The target is a bacterial transcriptional regulator of the MarR family, whose members typically bind DNA as dimers.

Target sequence: MTGEGGNDDFWLDGETKVAESPGDHGEETRLWLRLLTCSTLVETEVRRRLRDEFGFTLPRFDLLAQLERAHDGMVLGEISKRMMVSPGNLTALVERLVESGHVTRSPSTEDRRVQIVALTPYGRDAFRSMAERHGEWIGDFFGDLSTRDRQRLITALGKLKQSVRKALANRG

The starting design, a 70-residue minibinder: NKEIEKMIEPFEEEIEVVEQKLKNYKKAAKEVKKHSSKEDQKEIDEFLEMVQKDLDELIKKRDELKKMLQ

Modelled complex:
């Protein structure tokens, strides 16, 4: 197992940032678990609705979302890194999306072994339709939060993101 | 056969993602539990059970479709 302090541990610990420090870290642990639980609840329901309303999957939706921001497409290796999906499974996802007409895959003009993936007009339209519904679902999930509570949460999570990035830069 | 196989693909895609997340969460949970109160350990277990239940449901639906293939 390469997880004993190797890339797997760094990779996972960097995202969770659950320290092994002595002392009372119960509040930080509960915060971390609360974040994971909320994220998982939202993700599970989004997955179900994408399947039911569009016959689509969350990995496919996430891939289209990455490409929406990449006007000229994105290198396959970059997509794999951003989505944290194995290269083999990403290749299979892309092949299915090429077959369904949502994306194109073409070699880079600079290096033919490098593959560029980009949305087709059909894929962009399909993504925008799903993204609209996705936004409505998110609105429903967060609807019981007051505007004030949403603003406070956004601010606090921004500070958390900065704190995590600082800790990763110090590695310590 | 091809129609059923296409119905299975979405579940296989999602199963792979959730399985990997569960493996990662279990590994992190093992380390976190070493320094956690009993109350926090229970909360960690409840989270892991929630993810496991999600995975089990996906597998069950995928397996039901596979039976139709045979």
């Amino acid at each position: 197992m390469t997880g004993e302090g190797g890339n797997d541990d760094f990779w996972l610990d960097g995202e969770t940032k659950v320290a092994e420090s002595p002392g009372d870290h119960g509040e930080e642990t509960r915060l971390w678990l609360r974040l994971l639980t909320c994220s998982t609840l939202v993700e599970t329901e989004v997955r179900r609705r994408l399947r039911d309303e569009f016959g689509f999957t969350l990995p496919r939706f996430d891939l289209l979302a990455q490409l929406e921001r990449a006007h000229d497409g994105m290198v396959l290796g970059e997509i794999s890194k951003r989505m944290m999906v194995s290269p083999g499974n990403l290749t299979a996802l892309v092949e299915r999306l090429v077959e369904s007409g949502h994306v194109t895959r073409s070699p880079s003009t600079e290096d033919r072994r490098v593959q560029i993936v980009a949305l087709t007009p059909y894929g962009r339209d399909a993504f925008r339709s799903m993204a609209e519904r996705h936004g409505e679902w998110i609105g429903d999930f967060f609807g019981d939060l007051s505007t004030r509570d949403r603003q406070r949460l956004i601010t606090a999570l921004g500070k958390l993101k900065q704190s995590v990035r600082k800790a990763l830069a110090n590695r310590g | 056969n091809k129609e059923i196989e296409k119905m299975i693909e979405p579940f296989e895609e999602e199963i792979e993602v959730v399985e990997q997340k569960l493996k990662n969460y279990k590994k992190a949970a093992k380390e976190v539990k070493k320094h956690s109160s009993k109350e926090d350990q229970k909360e960690i277990d409840e989270f892991l059970e929630m993810v496991q239940k999600d995975l089990d449901e996906l597998i069950k639906k995928r397996d039901e479709l596979k039976k139709m293939l045979q």

The site is largely helical. The binder's first helix meets target Arg47, Arg51, Thr57, Arg60 and Arg96, while its second runs along the target helix bearing Arg30, Leu33, Thr40 and Thr44. All structures and outcomes here come from models, and none has been checked by experiment. Each variant makes swaps in the current lead, initially the starting design, and is compared with it.

Q: What does E9K+E14D+N24V+D40W do?

A: Predicted binding is weaker. In helix 1, Lys9 cannot keep the glutamate's salt bridge to target Arg60, and the shorter Asp14 holds target Arg51 but leaves Thr57. In helix 2, Trp40 trades a salt bridge with target Arg30 for broader packing. Val24 makes no lasting contact. The lost charge pairs are plausible causes.

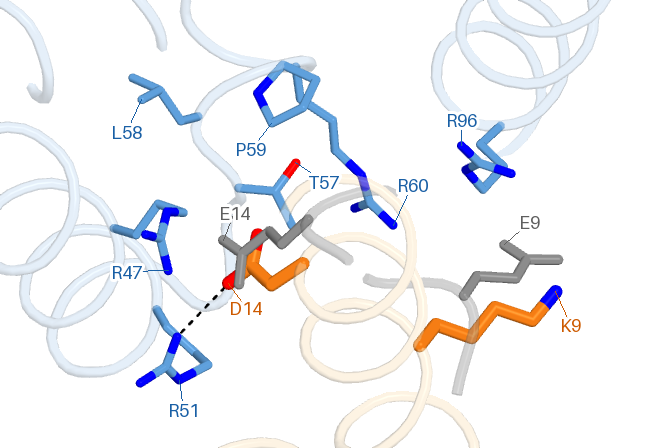
E14D and E9K near target Arg51, Arg60 and Arg96, with old side chains gray, new ones orange and target residues blue. Dashes in these pictures mark polar contacts in a single prediction; the text counts only contacts that most of the models share.

Q: How does E9V+E13V+Y25E+V32I fare?

A: The calculation disfavors it. Binder Glu9 and Glu13 both paired with target Arg60, and Glu13 also bridged to Arg96 and hydrogen-bonded to Thr57. The valines offer only packing, probably a poor exchange beside arginines. Glu25 nearly loses the tyrosine's contact with target Leu36, and Ile32 stays peripheral.

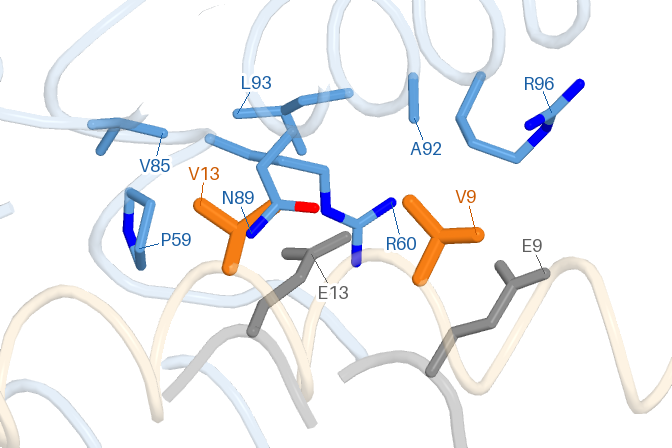
E13V and E9V beside target Pro59, Arg60, Leu93 and Arg96.

Q: What follows from I44A, in helix 2?

A: Predicted binding is essentially unchanged, so the lead stays. Alanine still reaches target Leu33, suggesting that isoleucine's extra bulk adds little.

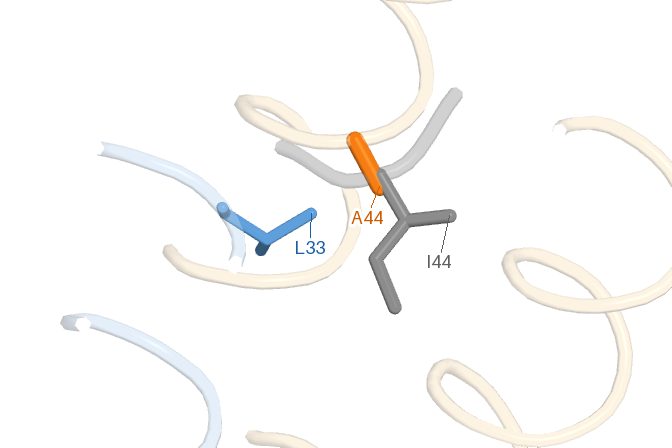
I44A next to target Leu33.

Q: And E13M+E14A+Y25M+M50F?

A: This variant is strongly disfavored. The model cannot place it reliably, so there are no new contacts to interpret. It removes the acids that paired with target Arg51, Arg60 and Arg96, a likely cost, but also replaces the side chains resting on target Leu36 and Leu41.

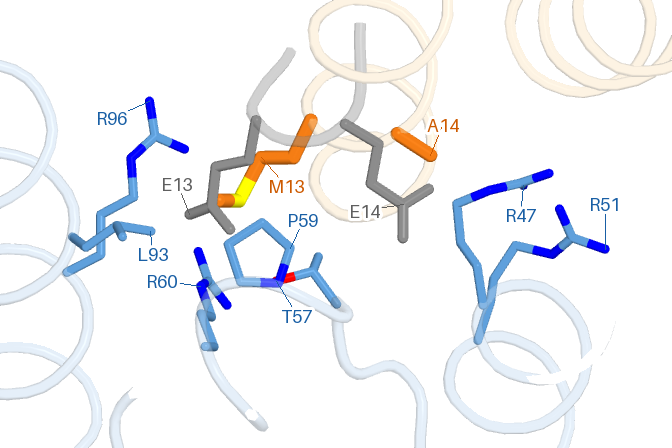
E13M and E14A with target Arg51, Thr57, Arg60 and Arg96.

Q: What is the effect of D40N+F47I, both in helix 2?

A: Predicted binding is stronger, and this becomes the current lead. Asn40 gives up the salt bridge to target Arg30, but hydrogen-bonds to the backbone of Gly26 and nestles against Thr29, Arg30 and Leu33. Unlike aspartate, an amide can donate a hydrogen bond to a backbone carbonyl. Ile47 keeps the phenylalanine's contacts with target Leu36 and Thr37. Either swap could contribute.

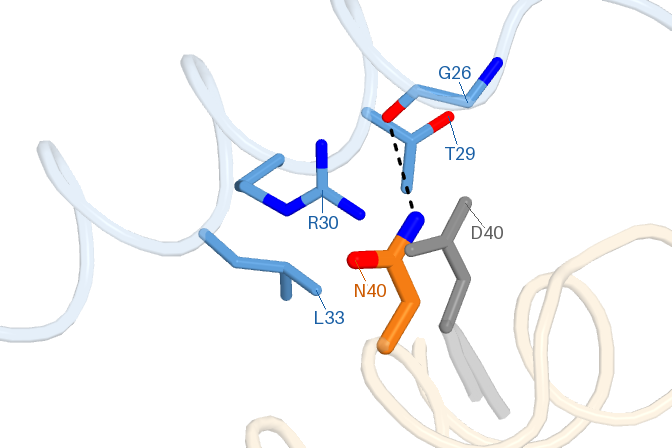
D40N among target Gly26, Thr29, Arg30 and Leu33.

Q: Where does E14D+N24G+H35T+E43M leave the design?

A: It is favored by the calculation, and all four swaps carry forward. Binder Met43 replaces a salt bridge to target Arg34 with packing across Arg30, Leu33 and Arg34; a flexible, nonpolar chain suits a leucine flanked by arginine stems. Asp14 retains the bridge to target Arg51, while Gly24 and Thr35 have no stable partners. Met43 is an appealing explanation, though no variant isolates its gain.

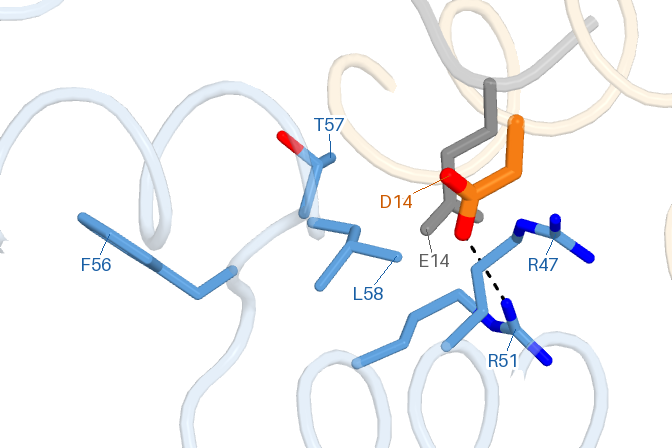
E14D near target Arg47, Arg51 and Thr57.

Q: What happens with V18N+E57M?

A: Predicted binding weakens. In helix 1, Val18 lay against target Arg47, and Asn18 hydrogen-bonds to it instead. In helix 2, Met57 only grazes target Arg51. The new hydrogen bond may not repay the lost nonpolar packing, and asparagine is a poor helix former.

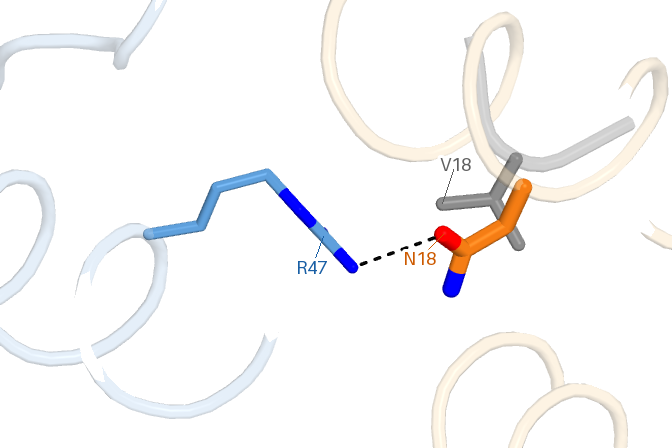
V18N beside target Arg47.

Q: How does the single swap M43W compare?

A: The calculation disfavors it. Tryptophan keeps target Leu33 and Arg34 and reaches Thr37, but lets go of Arg30. The rigid ring seems to follow this surface less well than methionine does.

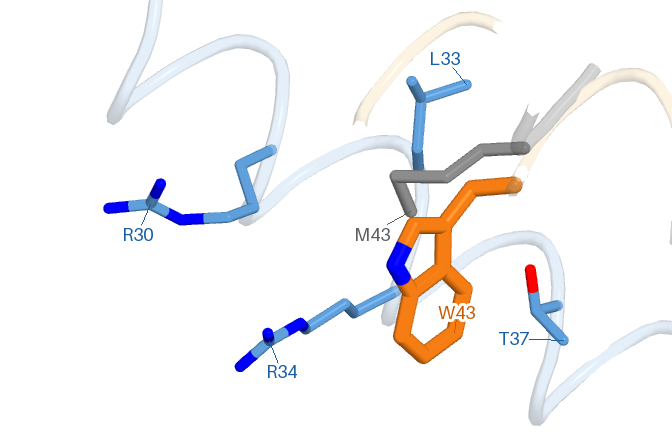
M43W with target Arg30, Leu33, Arg34 and Thr37.

Q: What about F11Y, in helix 1?

A: The calculation has no clear preference, and Phe11 stays. Both rings lie against target Arg51, and the added hydroxyl gains no evident interaction.

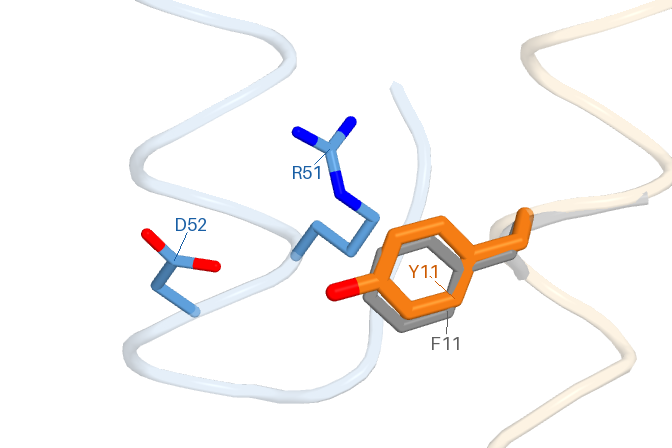
F11Y near target Arg51 and Asp52.

Q: What comes of K21R+A28V+E39R+D54G?

A: Predicted binding is much weaker. Binder Arg21 preserves the salt bridge to target Glu43, and Val28 still touches target Trp32, so suspicion falls on helix 2. Arg39 puts positive charge beside target Arg30 and Arg34. Gly54 abandons the aspartate's contact with target Thr44 and its bridge to Arg47, and may also loosen the helix.

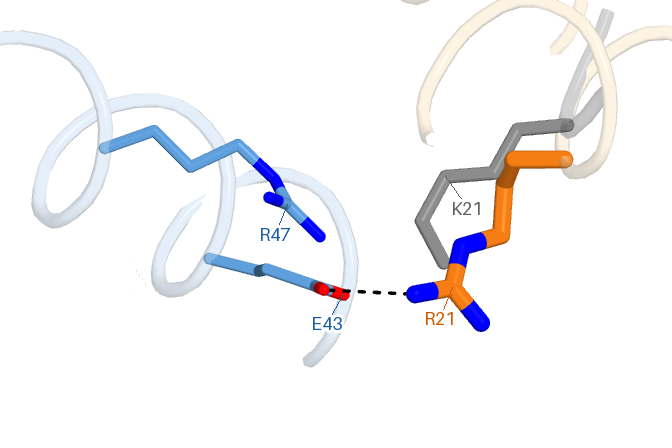
K21R with target Glu43 and Arg47.

Q: What does D54E do on its own?

A: Predicted binding strengthens, making this the current lead. Glu54 keeps the packing against target Thr44 and the salt bridge to Arg47, and adds a hydrogen bond to Thr44 that the previous lead lacked. The extra methylene probably helps the carboxylate reach both partners, and glutamate also suits a helix better.

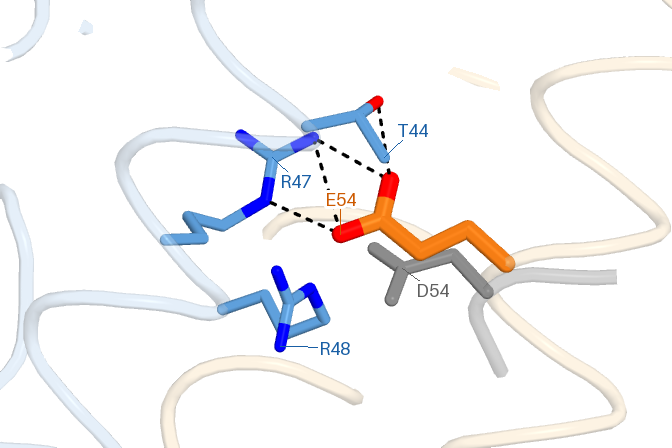
D54E beside target Thr44, Arg47 and Arg48.

Q: Does E5L, early in helix 1, make a difference?

A: Predicted binding holds about level, and the swap is not kept. Neither side chain engages the target consistently. A distant salt bridge, from binder Glu39 to target Arg30, disappears without apparent cost.

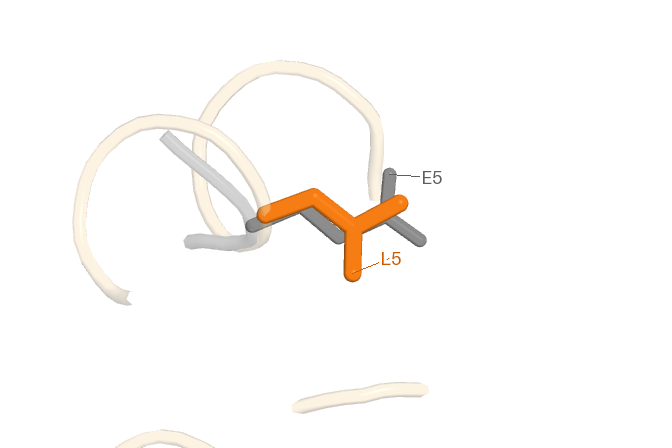
E5L, with no target residue close enough to draw.

Q: How is Q20D+E31A+M50W+E54S judged?

A: It is disfavored. Ser54 is short and uncharged, losing the bridge to target Arg47 and the hydrogen bond to Thr44. Trp50 keeps the methionine's contacts with target Thr40 and Leu41 and extends to Thr44, while Asp20 and Ala31 stay clear of the target. The binder also shifts. Losing Glu54 probably hurts, though the ring's bulk may share the blame.

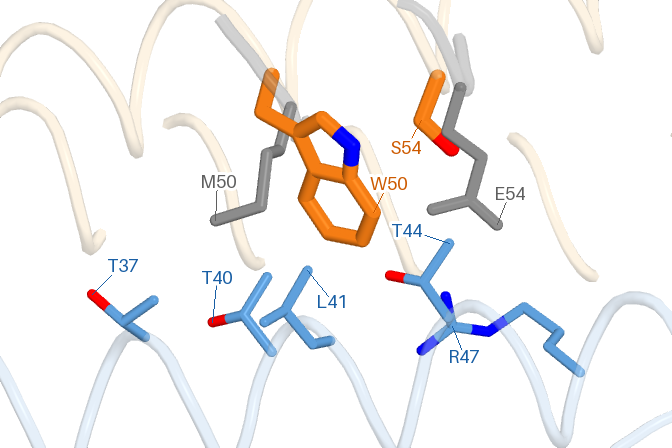
M50W and E54S along target Thr40, Leu41, Thr44 and Arg47.

Q: What results from D14Q+V17A+Q20N+L58Y?

A: The calculation disfavors it heavily. Neutral Gln14 touches target Arg47 and Thr57 but loses the salt bridge to Arg51, which both aspartate and glutamate can make. Ala17 gives up faint contacts, Asn20 has none, and Tyr58 rests on target Arg51 as leucine did. The missing charge is the clearest suspect, but may not explain so large a drop.

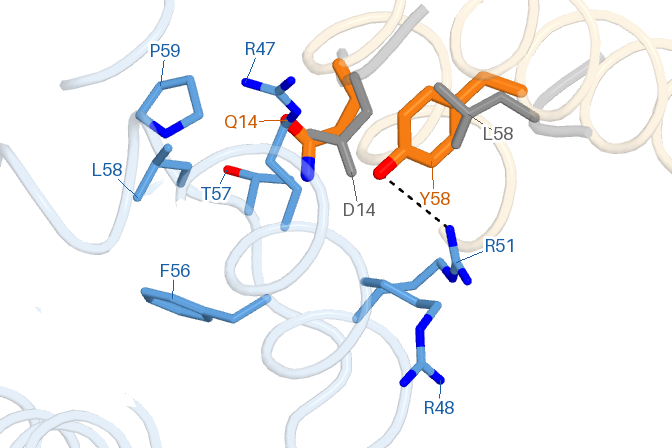
D14Q and L58Y around target Arg47, Arg51 and Thr57.

Q: How does F11Y behave now that the lead carries Glu54?

A: Again, predicted binding hardly moves, and Phe11 remains. Either ring sits against target Arg51, so the hydroxyl appears dispensable.

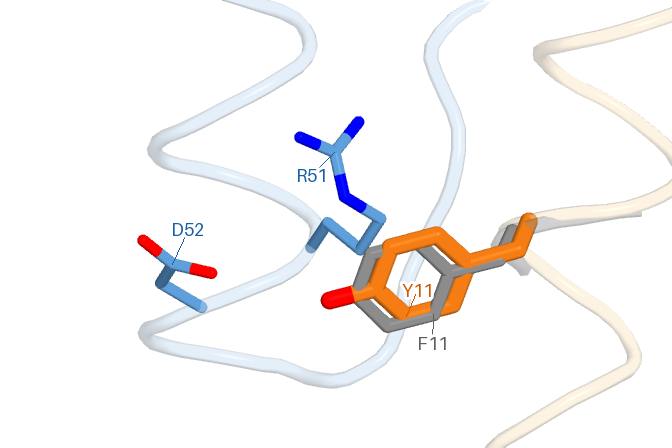
F11Y beside target Arg51 and Asp52.

Q: What is the outcome of Y25W+K27R+E31T+S36T?

A: Predicted binding is weaker. Trp25 adds target Leu33 to the tyrosine's contact with Leu36, but binder Ile47 loses Leu36, hinting that the larger ring crowds its neighbor. Arg27 and Thr31 remain off the interface, and Thr36, in the binder's loop, skims target Thr29 as serine did. The contacts do not settle the cause.

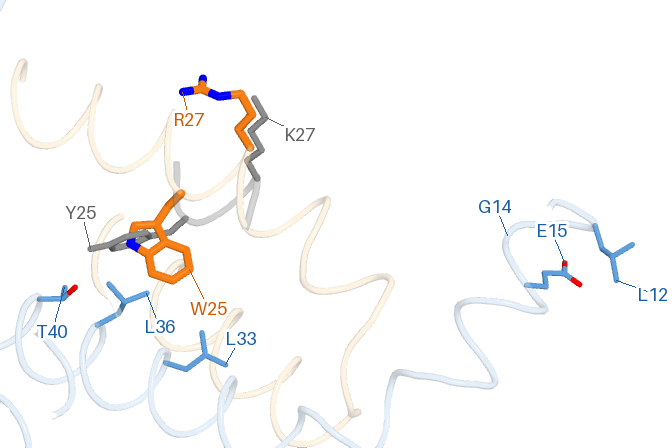
Y25W and K27R near target Leu33, Leu36 and Thr40.

The best design overall carries E14D+N24G+H35T+D40N+E43M+F47I+D54E. The calculation favors it far above the start and models its interface with confidence.

Final sequence: NKEIEKMIEPFEEDIEVVEQKLKGYKKAAKEVKKTSSKENQKMIDEILEMVQKELDELIKKRDELKKMLQ

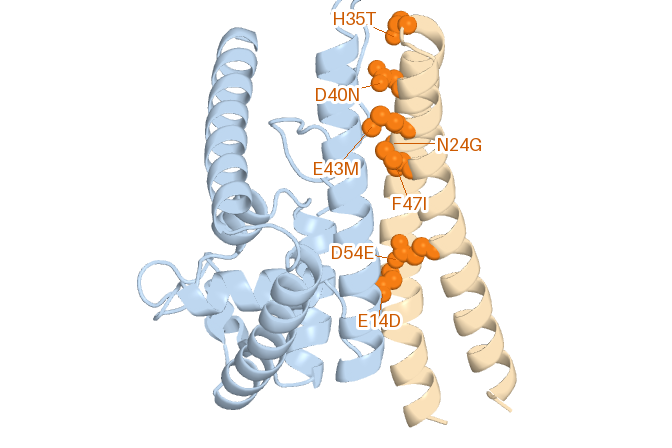
The final complex, with the target pale blue, the binder pale orange and the side chains that differ from the start as orange spheres.

For this target, the predictions favor acids facing the arginines at one end of the site: binder Glu9 and Glu13 at target Arg60 and Arg96, an acid at binder position 14 for Arg51, and glutamate rather than aspartate at binder position 54 for Thr44 and Arg47. Binder Lys21 supplies the opposite charge for target Glu43.

Along the target helix from Arg30 to Leu41, they favor moderately sized nonpolar side chains, namely binder Met43, Ile47 and Met50, with Tyr25 alongside and Asn40 bonding to the backbone of target Gly26. Binder position 11 accepts phenylalanine or tyrosine, and position 44 tolerates alanine.

The predictions argue against tryptophan at binder position 43. Less certainly, because the swaps came in groups, they discourage removing the acids at binder positions 9, 13, 14 and 54, placing positive charge beside the target's arginines, making Val18 polar, or putting tryptophan at positions 25, 40 or 50.